Q: The target is a CarD-like/TRCF RNAP-interacting domain-containing protein from Bacillota.

Target sequence: MFKVNDYVVYGSTGVCQITDVVKDEFNSNESEYYVLHPVYNNHSMTIKIPVNNSLMRPVLTKDDVLSLIAAMPDKETSWIDDNKERFNAFKSALKSHQDEELIKIIKTIYLQKQAQAAVNKKLTKTDEDLMNAAERQLYEEFAIALNISPGEVVPYINEYILNLEKHNSEKNINISPSTSQI

Starting minibinder: MSLEELEREVERQVNRALLMIILNWRAYLRKVAAGGGDPEARRREFRRTDRRLRREYRRLRRELRRVRRARAQ

Folding the sequences together gives this model.
């Protein structure tokens, strides 16, 4: 049961805030609904969804995000050559709303972008948009959980990971863009 | 595309490139911890990929600075 002011992930819309819980006074079923507003996009958009739905989940806690960052997956999904089949697979993965799946999509599409660039080809707009959507979902959730802006998320991850590896000291390679990109 | 839209697109690409650098480093560290294989070959492969990713990241950072300067005029 979510409360007013809670943050949730709702479908491909992304991060929303619950602004109200209402009972439809003209509905004989007397169902209760959450009222959601997107946090980052379409701020004027209002979404009503039954309280007993399966499309919402809580935003990860800060500890959940840090654990995910520390364990970041090193696998990607295989590239599917057929455009329609690939779109459906990626769209289905986006609907899962699991951050590990979002990272896999981003990595998979990025690796294909690099492979295509080596032979002077570019990603389709559809694939670029899917990668952008996965990134938006990931960064917006992390931003809420960490209480920072979405643009600060990847630099934050970089600094956190570097701190973890300095404490381990073994094979601690200073490769942070923040220390070398100036 | 407007300069504002271009700036947002390049910022997205900068963050993506940085994320790939982080993921490549995490993958390398996992391979080191797992052991096996030739440690020098693992290090060479990591460094080759890391240099390629950092080259792209620096290119995108320069592009972002150029776009921001254009918007300030």
């Amino acid at each position: 049961m979510f409360k007013v002011n809670d943050y949730v992930v709702y479908g491909s819309t992304g991060v929303c805030q619950i602004t109200d819980v209402v009972k439809d006074e003209f509905n004989s079923n007397e169902s209760e609904y959450y009222v959601l507003h997107p946090v980052y996009n379409n701020h004027s958009m209002t979404i009503k969804i039954p309280v007993n739905n399966s499309l919402m989940r809580p935003v990860l806690t800060k500890d959940d995000v840090l654990s995910l960052i520390a364990a970041m997956p090193d696998k990607e999904t295989s590239w599917i050559d057929d455009n329609k089949e690939r779109f459906n697979a990626f769209k289905s993965a986006l609907k899962s709303h699991q951050d590990e799946e979002l990272i896999k999509i981003i990595k998979t599409i990025y690796l294909q972008k690099q492979a295509q660039a080596a032979v002077n080809k570019k990603l389709t707009k559809t694939d670029e948009d899917l990668m952008n959507a996965a990134e938006r979902q990931l960064y917006e959730e992390f931003a809420i959980a960490l209480n920072i802006s979405p643009g600060e998320v990847v630099p934050y991850i970089n600094e956190y990971i570097l701190n973890l590896e300095k404490h381990n000291s073994e094979k601690n390679i200073n490769i942070s863009p923040s220390t070398s990109q100036i | 595309m407007s300069l504002e839209e271009l700036e947002r697109e390049v910022e997205r690409q900068v963050n993506r490139a940085l994320l790939m650098i982080i993921l490549n480093w995490r993958a390398y560290l996992r391979k080191v911890a797992a052991g096996g294989g030739d440690p020098e070959a693992r290090r060479r492969e990591f460094r080759r990929t890391d240099r390629r990713l950092r080259r792209e990241y620096r290119r995108l950072r320069r592009e972002l600075r150029r776009v921001r300067r254009a918007r300030a005029q």

All structures and binding effects discussed here are computed predictions, not measurements.

What does N15L do to the binder?

A: Predicted affinity falls sharply. N15, in the binder's first helix, rests against target V154. Leucine also reaches target Y139 and V153, but the binder shifts and its R16 loses a salt bridge to target E128. The bulkier side chain may not fit the starting arrangement.

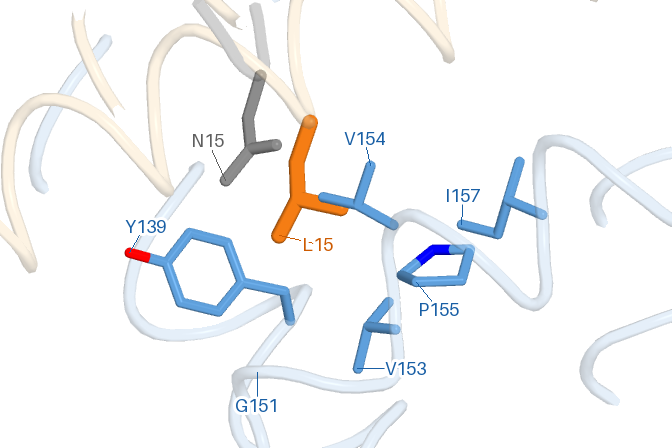
N15L near target Y139, V153 and V154, with the old side chain gray, the new one orange and target residues blue. These views use one predicted model apiece and draw its polar contacts as dashes; some don't hold up in repeat predictions, and the text doesn't count them.

Q: How about M20A, farther along that helix?

A: This candidate is predicted to bind more weakly. Methionine lies against target K107 and Y110, whereas alanine touches only Y110, and the binder repositions. A methyl group is probably too small to cover this patch.

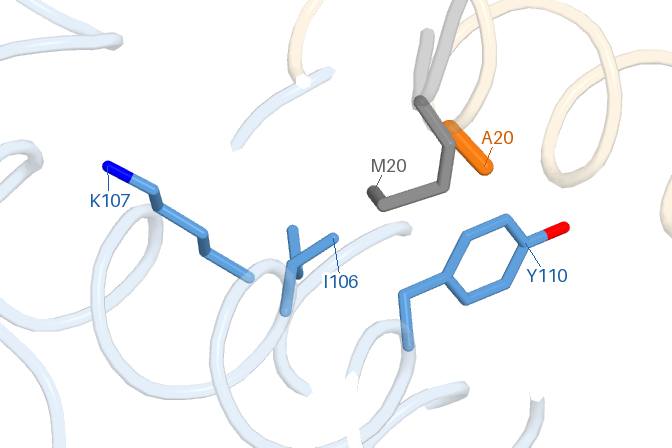
M20A beside target I106, K107 and Y110.

Q: And N15V?

A: The modelled interface deteriorates severely. Asparagine contacts target V154, but the valine candidate cannot be placed reliably, so there are no new contacts to explain the result.

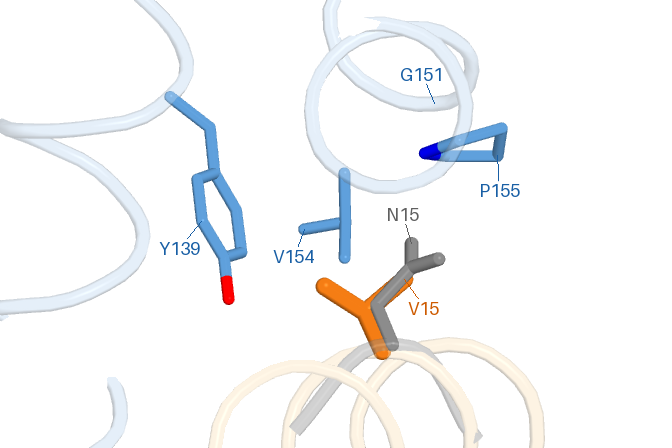
N15V overlaid on the parent's pose, near target V154 and P155.

Q: What happens with R26I?

A: It is predicted to be damaging. This first-helix arginine touches target I161, hydrogen-bonds to the backbone of A70 and forms a salt bridge with E165. Isoleucine sits among target I69, A70, P73 and I161, but that packing apparently cannot replace the polar bonds.

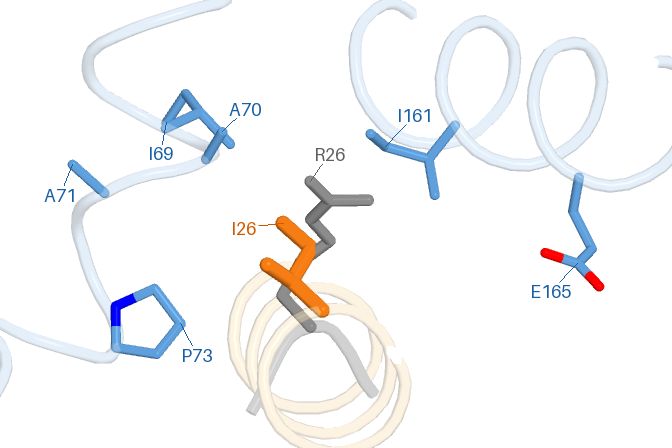
R26I among target I69, A70, P73, I161 and E165.

Q: What about D50V, in the second helix?

A: Predicted affinity is essentially unchanged. Neither side chain makes lasting contact with the target, which may explain the indifference, although binder R30 loses its salt bridge to target D74. The change is not kept.

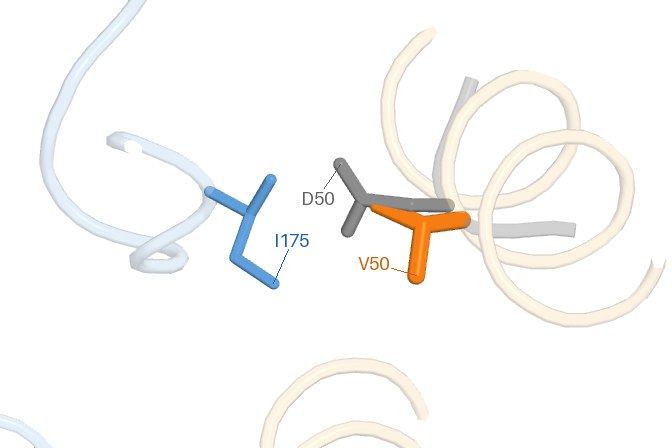
D50V with target I175.

Q: How does W25P fare?

A: It is predicted to be tolerated, with no gain, so the starting design remains the parent. Tryptophan in the first helix lies against target I161, L162, E165 and I175. Proline touches target I175 and S176 as the binder shifts. Since proline also tends to strain helices, the tryptophan's broad contact may be worth little.

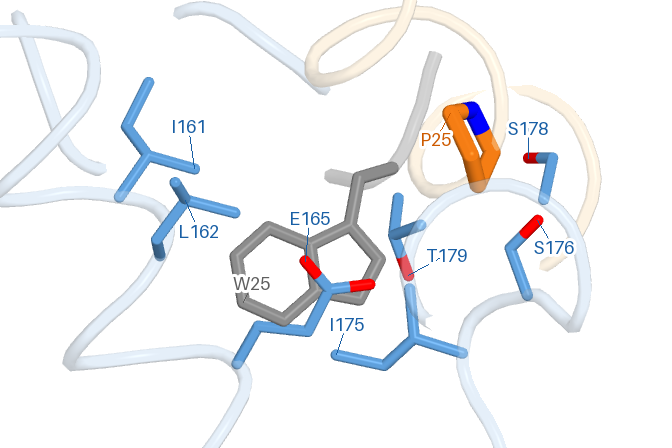
W25P near target I161, L162, E165, I175 and S176.

Q: What follows from R52I?

A: Predicted affinity rises, and this candidate becomes the parent. Arginine in the second helix hydrogen-bonds to target Q114, while isoleucine nestles against it. Elsewhere, binder R12 gains a salt bridge to target E135, and binder L19 meets target Y139 and V154. The benefit could come from local packing, these distant adjustments or both.

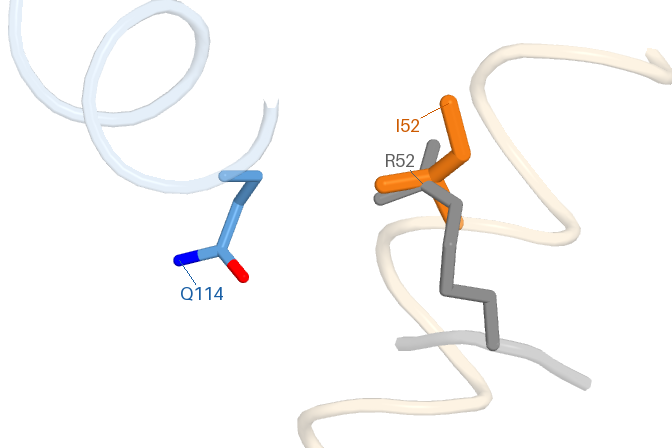
R52I beside target Q114.

Q: With I52 in place, what does R30K do?

A: The modelled interface deteriorates. Lysine, late in the first helix, keeps arginine's hydrogen bonds to the target backbone at A71 and M72 and even adds a salt bridge with D74. However, binder R26 loses its bond to target A70, and binder W25 its packing against target E165. Those neighboring losses may outweigh the gain.

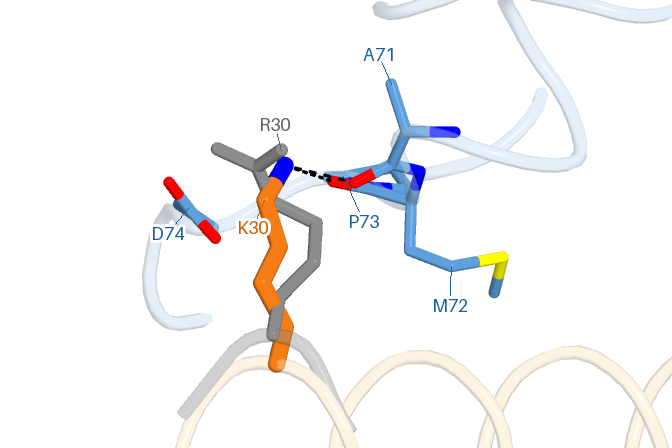
R30K facing target A71, M72 and D74.

Q: And R26L?

A: The candidate is predicted to bind more weakly than the parent. Leucine touches target I69 and I161 but cannot reproduce arginine's bonds to A70 and E165. As with isoleucine, a purely nonpolar side chain seems insufficient in this arrangement.

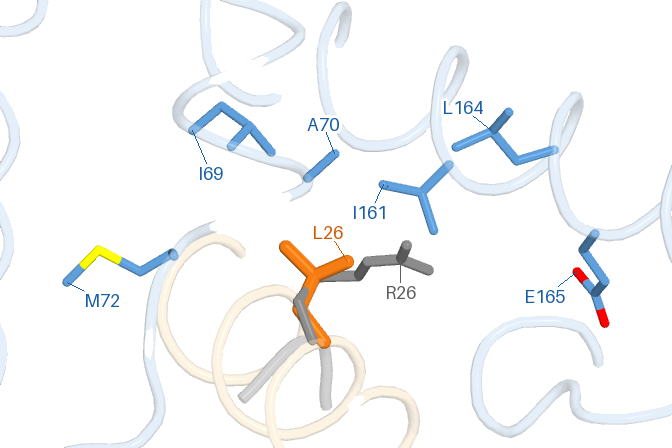
R26L near target I69, A70, I161 and E165.

Q: How does R26K compare?

A: Predicted affinity falls here too. Lysine preserves the hydrogen bond to target A70 and contact with I161, yet loses the E165 salt bridge and the M72 contact. Positive charge alone appears inadequate; arginine's longer, forked side chain may be what spans A70 and E165.

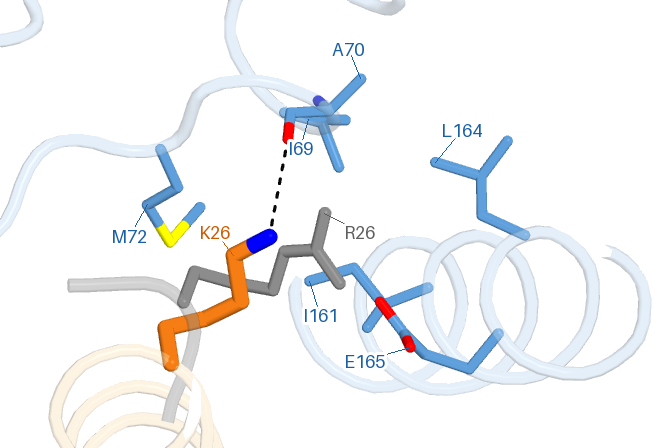
R26K with target A70, M72, I161 and E165.

Q: What is the effect of W25G?

A: The modelled interface improves greatly, and the change joins R52I in the parent. Tryptophan here hydrogen-bonds to target E165 and leans on I175, S176 and P177, while glycine has no persistent partner. The binder resettles: its N15 gains contact with target P155 and a backbone hydrogen bond to N158, and its I22 reaches target L162, though its R12 and R16 lose some contacts. Removing the ring plausibly permits a better fit, one that proline's constrained backbone may not offer.

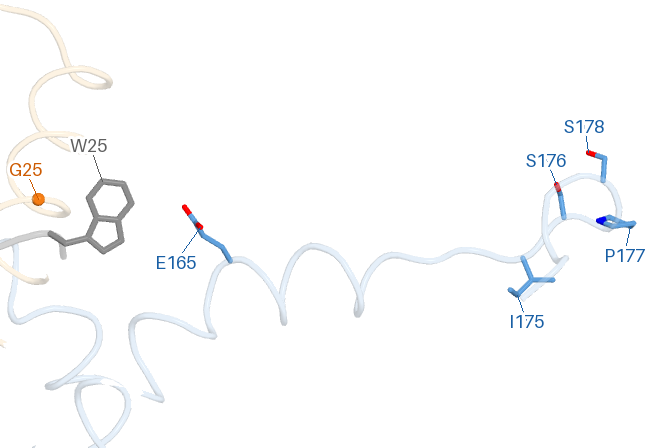
W25G near target E165, I175, S176 and P177.

Q: What does R26K do in this parent?

A: Now it is predicted to be tolerated, though it is not kept. Both side chains touch target P73 and I161, and lysine gives up only a hydrogen bond to the I161 backbone. Arginine already lacks the salt bridge to target E165 in this pose, so there is probably less to lose.

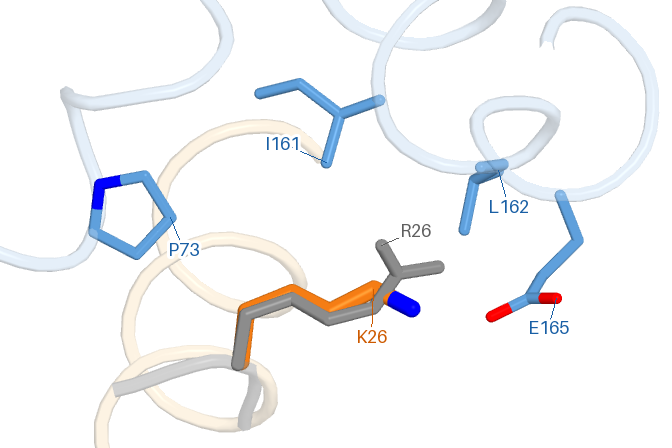
R26K beside target P73 and I161.

Q: How about I22Q?

A: Predicted affinity holds about level, and the parent stays. Isoleucine in the first helix contacts target N158, I161 and L162. Glutamine retains the I161 contact and hydrogen-bonds to both the side chain and backbone of N158, apparently trading packing for polar bonds of similar value.

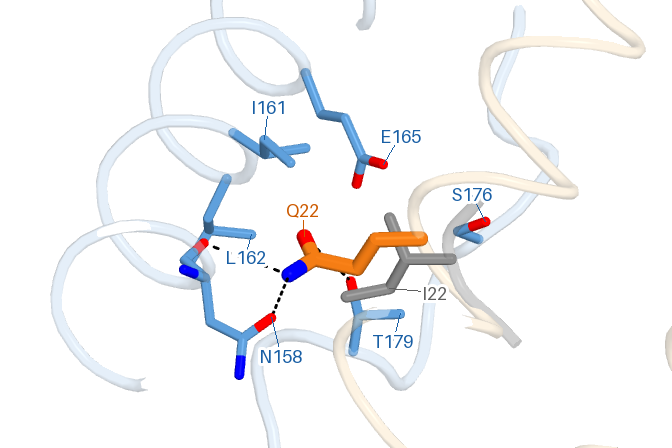
I22Q against target N158, I161 and L162.

Q: And L19M, a helical turn away?

A: The modelled interface is about as good as before, so leucine remains. Both residues touch target V154. Methionine extends to target I157 as well, but the added contact brings no evident benefit.

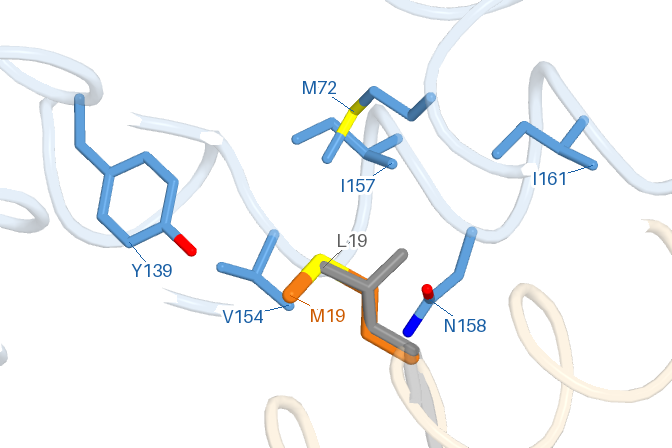
L19M near target V154 and I157.

Q: What does N15M do?

A: It is predicted to be neutral and is not carried forward. Methionine loses contact with target V154 but retains P155 and the hydrogen bond to N158. That bond uses the binder's backbone, so it need not depend on asparagine. The damaging leucine and valine changes belong to a differently seated parent, so pose, side-chain shape or both could explain the contrast.

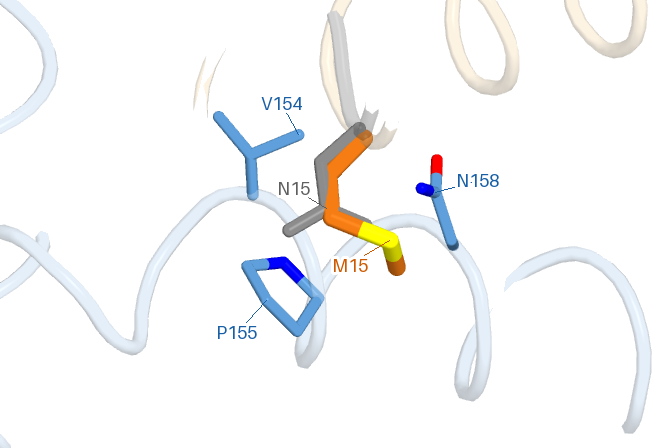
N15M beside target V154, P155 and N158.

Q: Which candidate comes out best overall?

A: The one combining R52I and W25G, which is predicted to bind far more tightly than the starting design.

Its sequence: MSLEELEREVERQVNRALLMIILNGRAYLRKVAAGGGDPEARRREFRRTDRILRREYRRLRRELRRVRRARAQ

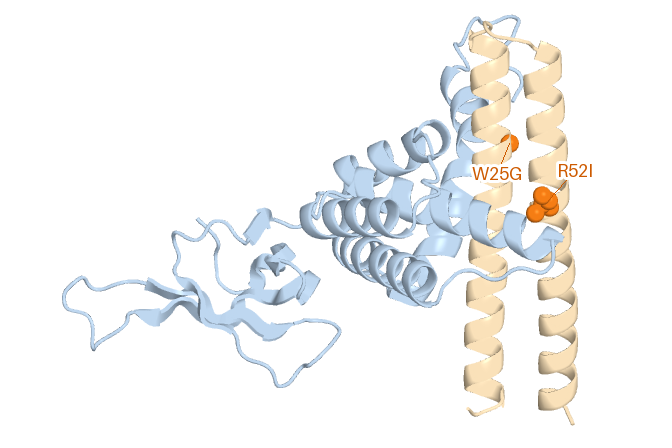
The final complex, with the target pale blue, the binder pale orange and the changes W25G and R52I marked by orange spheres.

Q: What does this target want from a binder?

A: The predictions favor a first helix with a largely nonpolar center: binder L19 against target V154, M20 against Y110, I22 against I161 and L162, and L23 against M72 and P73. Methionine also serves at 19, and glutamine at 22. Arginines flank this center, with binder R12 and R16 pairing with target E135, and binder R30 with target D74. From the second helix, I52 and L53 cover target Q114.

At binder position 25, they favor glycine over tryptophan. Asparagine at 15 and arginine at 26 are the safest choices, although methionine and lysine, respectively, are tolerated alongside G25. Judging from parents that still carry W25, the changes to avoid are leucine or valine at 15, alanine at 20, isoleucine, leucine or lysine at 26, and lysine at 30.